# Shaping a minibinder against tubulin-specific chaperone A

A lone tryptophan stood out on the helical binding surface of tubulin-specific chaperone A from Cannabis sativa. Together with a phenylalanine two turns away, it formed a hydrophobic patch flanked by lysines and glutamates. A 75-residue minibinder laid two helices along this surface.

Target sequence: MEALTSLKIKTSTWKRLVKEFHSYEKEVESEAAKTALMKENGANTYDLKQHVSMILIKTYLYDFFYKKYEKVILV

Starting binder: MSEEESPSSKVIKILFITLYKMIAVQMSQLMSFINEAKEGGGEDSEEAKKLLKELEKYYKQLKEIADRVAKRIAA

A model of the two together, with the target as the first chain:
């Protein structure tokens, strides 16, 4: 691939990645806020376990997101 | 006497740690790409110079996110 074309593609890819990391940051802050609110409202053990399971699912989704961009950035 | 972290608090920190690690990898790869492009004569045209400046801007934006996330990990 030509050097200038590669530079254009890489620039576009990192522009998108910055937006995705900013979005990920907002989602993790949202989960942190939800967890704090549940504890403040006296959530029982069962409800906290369900919430933790949802957080773990988000971890897998972010891993999938990273793999989606890995091929474009690393190759 | 220190406070013991609850399971839900530990999982939230894992999310922030995971996000930080992903950003750090991308920052390292982006800086390496910028340096290689500059060493390879990638600043030979005005368009290439603009794209490299744009990539440096994205590096700074990733660092800003990483710095905020690091503070959340330390909190």
């Amino acid at each position: 691939m030509e050097a200038l074309t590669s530079l254009k593609i890489k620039t576009s890819t990192w522009k998108r990645l910055v937006k995705e990391f900013h979005s990920y940051e907002k989602e993790v802050e949202s989960e942190a806020a939800k967890t704090a609110l549940m504890k403040e409202n006296g959530a029982n053990t069962y409800d906290l376990k369900q919430h933790v399971s949802m957080i773990l699912i988000k971890t897998y989704l972010y891993d999938f997101f990273y793999k989606k961009y890995e091929k474009v950035i690393l190759v | 006497m220190s406070e013991e972290e609850s399971p839900s608090s530990k999982v939230i920190k894992i999310l922030f740690i995971t996000l930080y690690k992903m950003i750090a990898v991308q920052m390292s790869q982006l800086m390496s790409f910028i340096n290689e492009a500059k060493e390879g004569g990638g600043e030979d045209s005005e368009e290439a110079k603009k794209l490299l400046k744009e990539l440096e801007k994205y590096y700074k934006q990733l660092k800003e996110i990483a710095d905020r996330v690091a503070k959340r990990i330390a909190a």

Every structure and binding change here came from a computational model that scored predicted interfaces, and none was measured. At each step, a script made two swaps in the baseline, meaning the best design so far. Swaps were carried forward only when their variant became the new baseline.

## 1. I14L and Q26A

In the binder's first helix, Ile14 had no steady partner, while Gln26 lay against target Leu17 and Phe21. Predicted affinity held level, and the baseline stayed. Leu14 also lacked a steady partner, and Ala26 met target Trp14 and Phe21, suggesting that a methyl group was enough beside these rings.

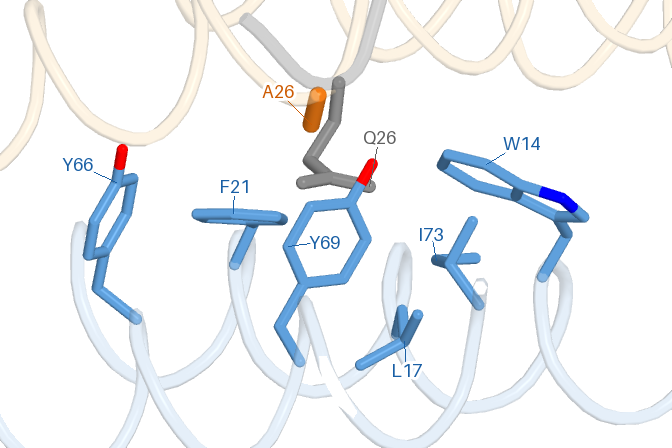
Q26A near target Trp14, Leu17 and Phe21, with the old side chain gray, the new one orange and target residues blue. Each close-up shows one of several predicted models, with close polar atoms joined by dashes; the text goes by what most predictions agree on, which may be fewer bonds.

## 2. V11A and Q29R

Toward opposite ends of the first helix, binder Val11 touched target Val52, and Gln29 touched target Leu74. Predicted affinity rose, and this variant became the baseline.

Ala11 settled against target Ile55 and Leu56. Arg29 kept the Leu74 contact, reached target Trp14 and formed a salt bridge with target Glu70. Arginine can lie along an aromatic ring while pairing with an acid, and alanine can let helices approach closely. Either might have helped, since the swaps were not separated.

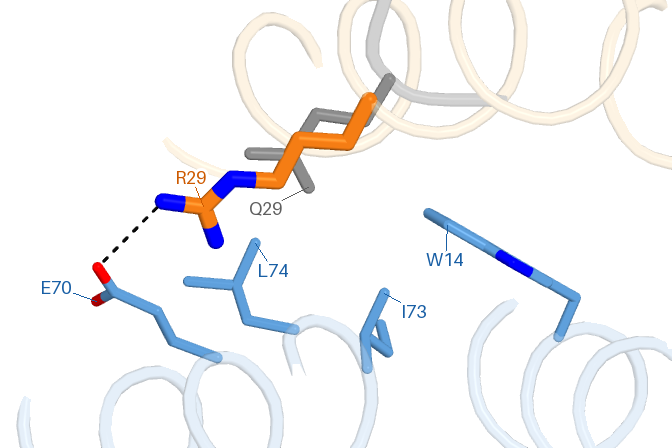
Q29R beside target Trp14, Glu70 and Leu74.

## 3. A11K and R72A

Binder Ala11 rested on target Ile55 and Leu56, while Arg72, in the second helix, paired with target Glu29. The variant underperformed in silico and was dropped. Lys11 touched target Val52 instead, and Ala72 made no lasting contact. A long, charged side chain probably suited the hydrophobic patch poorly, although the lost salt bridge could also have mattered.

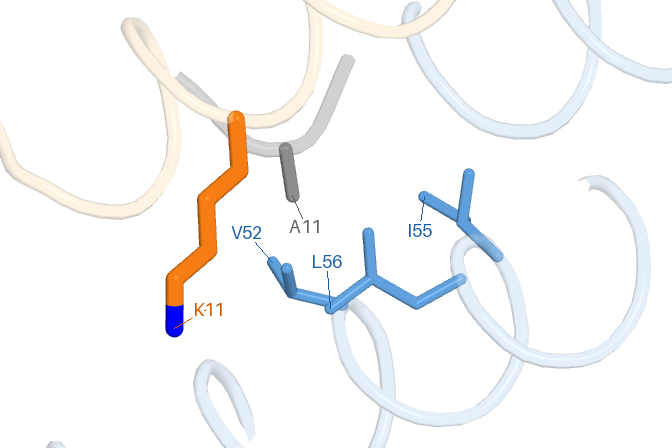
A11K beside target Val52, Ile55 and Leu56.

## 4. S8P and R29N

Binder Ser8, early in the first helix, only grazed the target, whereas Arg29 engaged target Trp14, Glu70 and Leu74. The variant tied with the baseline and was not kept. Pro8 met target Leu48 and Val52, and Asn29 retained only Trp14. Either the Glu70 salt bridge contributed little, or the proline's packing offset its loss.

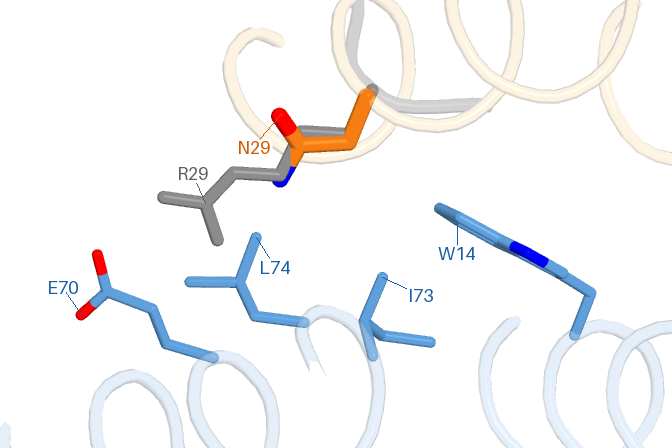
R29N near target Trp14, Glu70 and Leu74.

## 5. L30Y and F33R

Late in the first helix, binder Leu30 leaned on target Trp14, and Phe33 on target Leu7 and Lys10. Predicted affinity fell sharply, and the pair was discarded. The model could not place the variant reliably, so contacts offered no explanation. Tyrosine may have crowded the tryptophan, or arginine may have been repelled by the lysine.

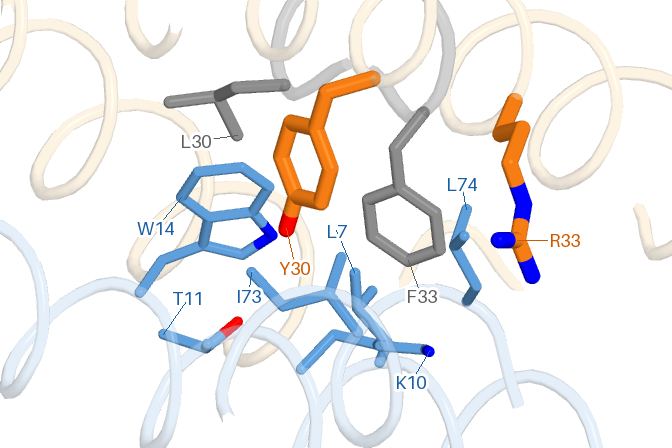
L30Y and F33R, laid onto the earlier design's pose, near target Leu7, Lys10 and Trp14.

## 6. P7E and E54Q

Binder Pro7 brushed target Val52, and Glu54, in the second helix, contacted target Thr11. The score hardly moved, so the baseline stood. Both new residues kept those contacts, suggesting that position 54 did not need a charge. Binder Glu4 gained contacts around target Leu48, while binder Ser6 lost its hydrogen bond to target Lys39.

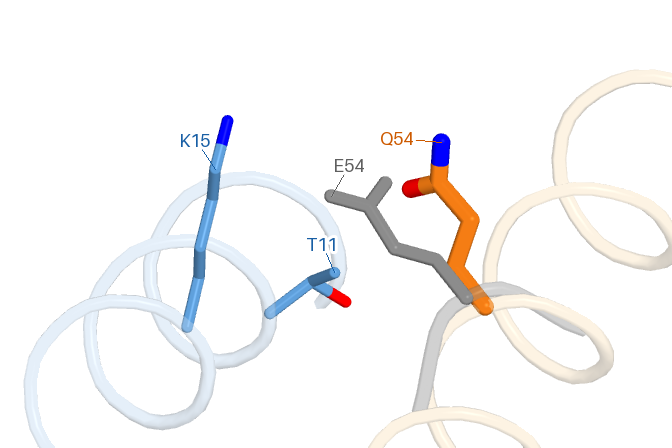
E54Q beside target Thr11 and Lys15.

## 7. E47F and A48M

Early in the second helix, binder Glu47 touched target Leu4 and paired with target Lys8, while Ala48 skimmed target Leu4 and Leu7. These swaps were predicted to diminish binding greatly and were dropped. No dependable bound structure emerged. Losing the charge pair and adding bulk were both plausible causes, but neither could be confirmed.

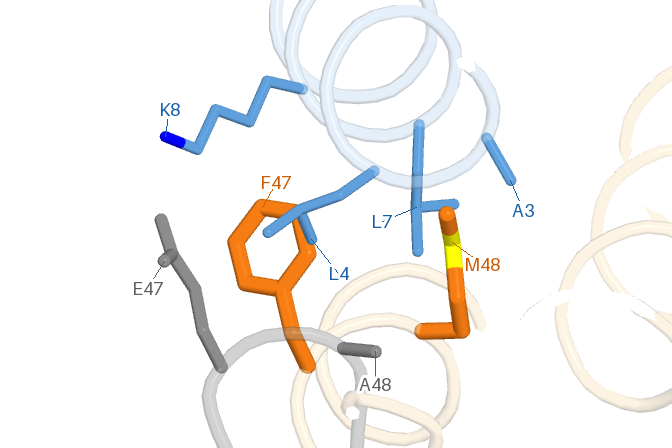
E47F and A48M, superimposed on the earlier design's pose, near target Leu4, Leu7 and Lys8.

## 8. L15F and A48T

Binder Leu15, in the first helix, sat among target Val28, Ile55, Lys58, Thr59 and Tyr62, while Ala48 lay at the interface's edge. Predicted affinity was essentially unchanged, and neither swap was kept. Phe15 traded Tyr62 for target Tyr24 and Glu31, and Thr48 remained peripheral. The site apparently accepted a ring without rewarding it.

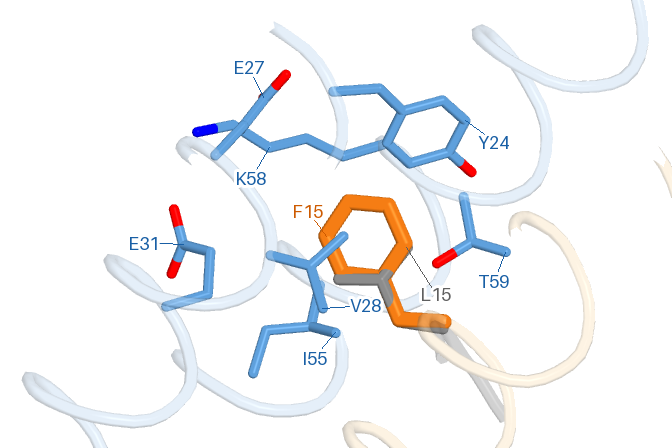
L15F among target Tyr24, Val28, Glu31, Ile55 and Thr59.

## 9. S6E and L55M

Binder Ser6, in a loop, hydrogen-bonded to target Lys39, and Leu55, in the second helix, touched target Thr11 and Trp14. The variant matched the baseline in silico without replacing it. Glu6 formed a salt bridge with Lys39, while Met55 left Trp14 for target Leu7 and Lys10. These looked like roughly even exchanges.

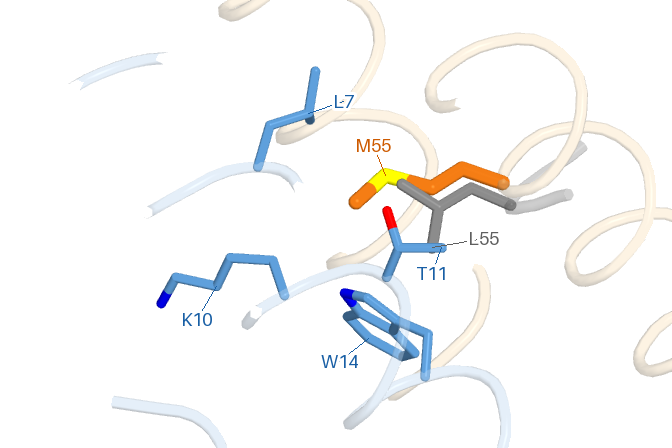
L55M near target Leu7, Lys10, Thr11 and Trp14.

## 10. I12T and I14Y

Binder Ile12 nestled among target Glu31, Ala32, Thr35 and Ile55, while Ile14 scarcely reached target Leu56 and Thr59. Predicted affinity decreased, leaving the baseline in place. Tyr14 met Leu56, but Thr12 held only Ala32, and binder Ala11 lost its hydrophobic partners. The smaller, more polar threonine may have loosened this end of the helix.

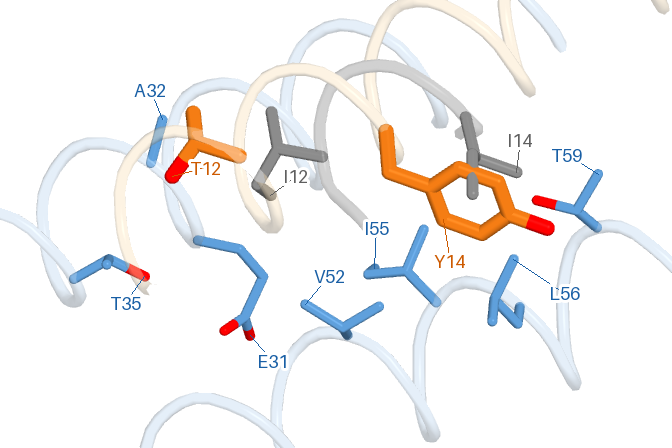
I12T and I14Y near target Glu31, Ala32, Ile55 and Leu56.

## 11. I12P and I65V

Binder Ile12 occupied that same niche, and Ile65, in the second helix, contacted target Phe21, His22 and Glu25. Inferior by the score, this variant was set aside. Pro12 retained only target Ala32, and Val65 lost Phe21. Proline can distort a helix, but the similar losses with threonine pointed toward missing isoleucine packing as a shared cause.

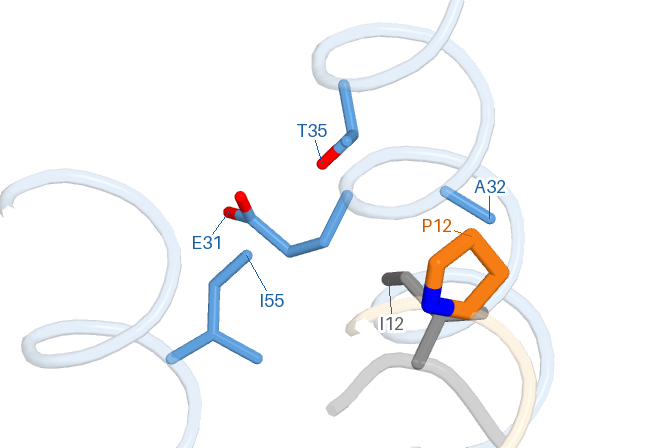
I12P beside target Glu31, Ala32, Thr35 and Ile55.

## 12. L15G and Q26A

Binder Leu15 contacted the cluster around target Val28 and Thr59, and Gln26 lay against target Trp14, Leu17 and Phe21. The pair was predicted to boost binding and entered the baseline.

Gly15 made only glancing contact, and Ala26 kept Phe21. Elsewhere, binder Ile14 gained target Leu56, and binder Thr18 gained target Asp63. Smaller side chains perhaps let the helix seat differently, despite glycine's usual cost to helix stability. Size alone was an incomplete explanation, since variants carrying Phe15 or Ala26 had earlier tied with their baselines.

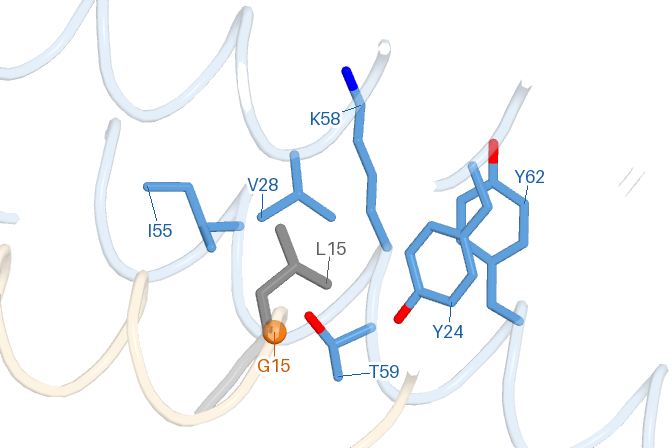
L15G among target Tyr24, Val28, Ile55, Thr59 and Tyr62.

## 13. S8P and F33L

Binder Ser8 now hydrogen-bonded to target Lys39, and Phe33 touched target Leu7 and Lys10. Predicted affinity stayed about the same, and the baseline was retained. Pro8 exchanged the hydrogen bond for contact with target Val52, and Leu33 kept only Lys10. An aromatic ring therefore seemed dispensable at position 33.

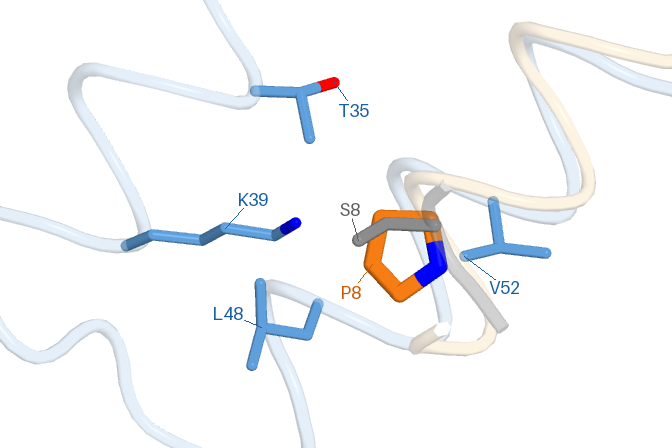
S8P near target Thr35, Lys39, Leu48 and Val52.

## 14. I23V and S45I

Midway along the first helix, binder Ile23 pressed against target Phe21, while the loop residue Ser45 had no regular target partner. The variant underperformed badly in silico and was discarded. Its placement was too uncertain to explain why. Valine may have weakened central packing, or isoleucine may have disturbed the loop linking the binder's helices.

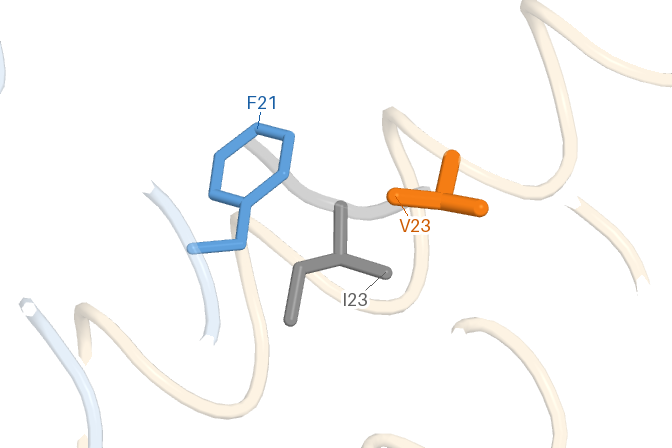
I23V, overlaid on the earlier design's pose, beside target Phe21.

## 15. A11V and L52F

Binder Ala11 touched target Ile55 and Leu56, and Leu52, in the second helix, grazed target Leu7. Predicted affinity fell, so neither swap was kept. Yet Val11 added target Val52, and Phe52 packed against Leu7. Binder Ile14 lost Leu56, hinting that added bulk shifted the helix. New contacts did not guarantee a better predicted fit.

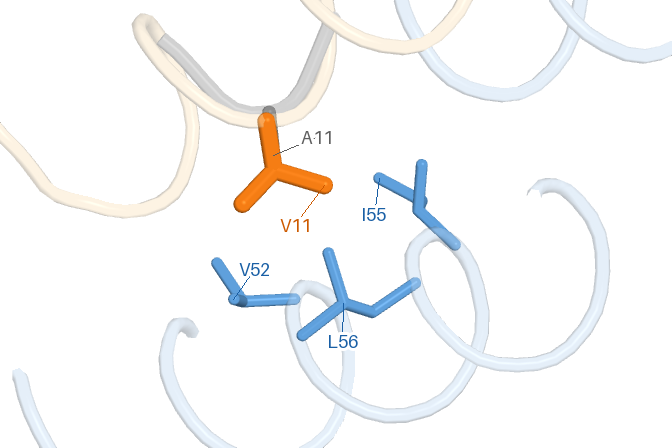
A11V beside target Val52, Ile55 and Leu56.

## 16. F16Y and R72K

Binder Phe16 covered target Val28 and Glu29, and binder Arg72 formed a salt bridge with that glutamate. The result was a draw by the score, and the baseline stayed. Tyr16 kept only Val28, while Lys72 had no stable partner. The Glu29 contacts thus seemed expendable, which made Lys11 the likelier problem in step 3.

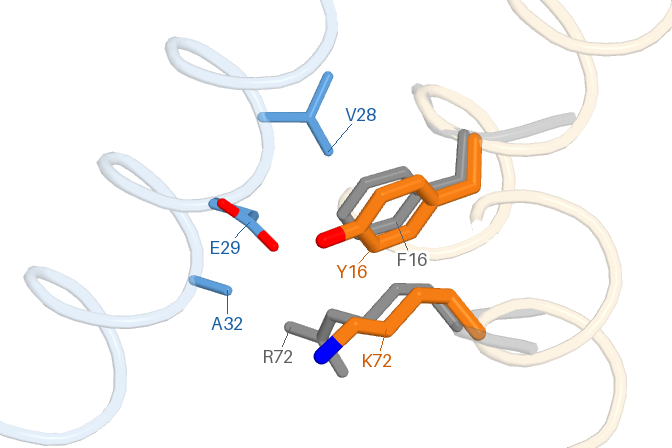
F16Y and R72K near target Val28, Glu29 and Ala32.

## 17. L30H and R68A

Binder Leu30 rested on target Trp14, and Arg68, in the second helix, paired with target Glu25. Predicted affinity decreased steeply, and the swaps were dropped. His30 still touched Trp14, but Ala68 could form no salt bridge, and binder Ile65 also lost Glu25. A more polar neighbor for the tryptophan, the missing charge pair, or both could have been responsible.

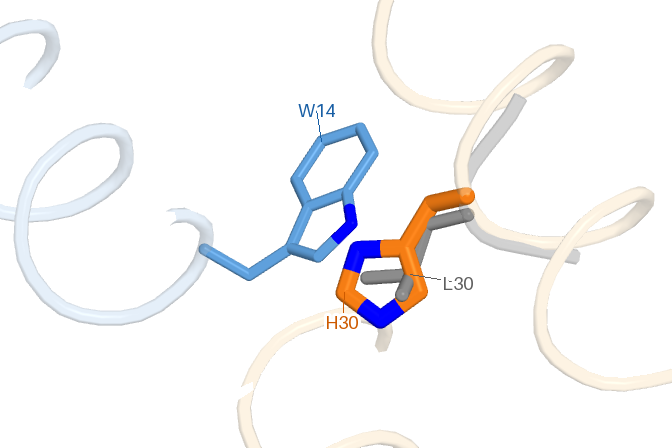
L30H beside target Trp14.

## 18. E54L and Y58R

In the second helix, binder Glu54 touched target Thr11, and Tyr58 spanned target Trp14, Lys15 and Val18. Little changed in predicted affinity, so the baseline remained. Leu54 only brushed Thr11, while Arg58 kept the tyrosine's partners despite bringing positive charge near Lys15. Its long side chain probably stood in for the ring.

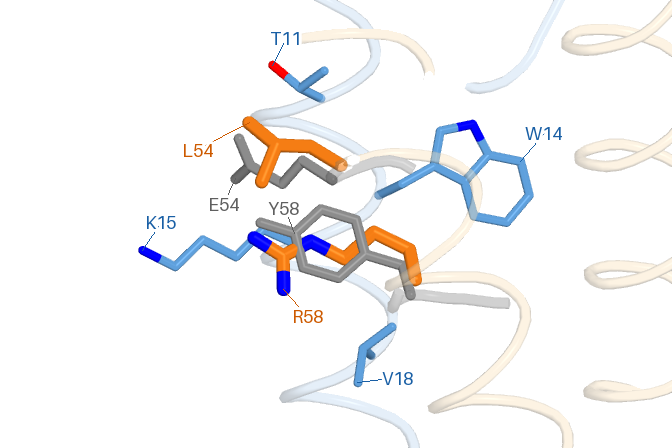
E54L and Y58R near target Thr11, Trp14, Lys15 and Val18.

## 19. F16V and I23F

Binder Phe16 lay over target Val28 and Glu29, and Ile23 against target Phe21. The variant was inferior by the score and was not adopted. Val16 hardly reached Val28. Phe23 kept Phe21, but binder Leu19 lost both that ring and target Glu25. Moving bulk along the helix may have unsettled the packing between the two positions.

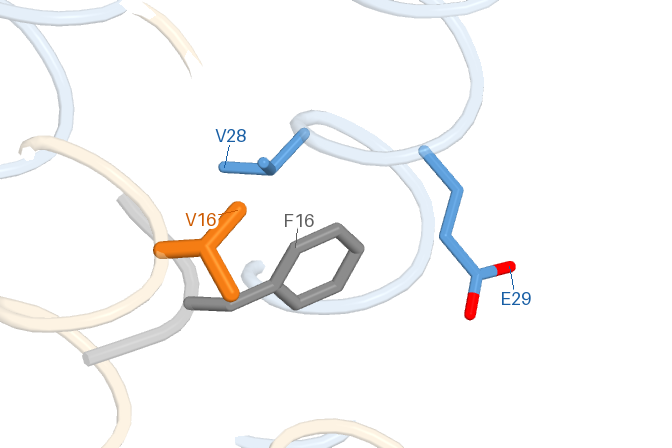
F16V beside target Val28 and Glu29.

## What this target wanted from a binder

The best design came from step 12 and carried V11A, L15G, Q26A and Q29R. It far outperformed the starting binder in silico, and its interface was confidently predicted.

Final binder: MSEEESPSSKAIKIGFITLYKMIAVAMSRLMSFINEAKEGGGEDSEEAKKLLKELEKYYKQLKEIADRVAKRIAA

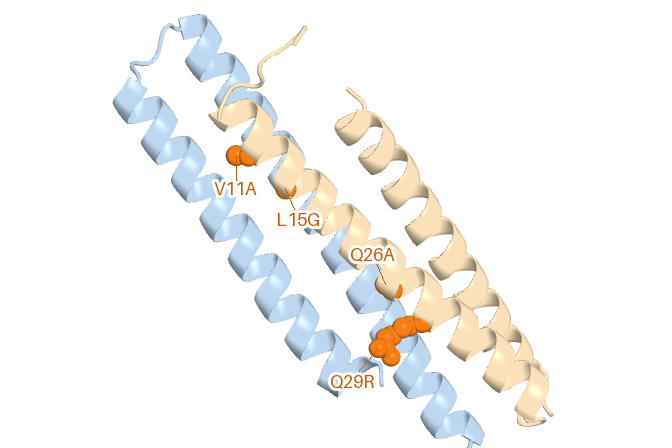
The final complex, with the target pale blue, the binder pale orange and side chains that differ from the start as orange spheres.

The predictions favored a hydrophobic center, with binder Leu30 and Leu55 on target Trp14, and binder Leu19, Met22, Ile23, Leu62 and Ile65 around target Phe21. Farther along, they favored isoleucine at binder position 12 and an aromatic ring at 16. Small residues suited binder positions 11, 15 and 26, although paired swaps left individual contributions uncertain.

Among the charges, the predictions most supported keeping binder Glu47 opposite target Lys8 and binder Arg68 opposite target Glu25. The salt bridges of binder Arg29 and Arg72 appeared more negotiable, and binder positions 6, 8, 54 and 58 tolerated quite different side chains.

The predictions disfavored variants with larger residues at binder position 11, threonine or proline at 12, or valine at 16 alongside phenylalanine at 23. The combinations most worth avoiding put polar rings at 30 with arginine at 33 or alanine at 68, bulky hydrophobic residues at 47 and 48, or valine at 23 with isoleucine in the connecting loop.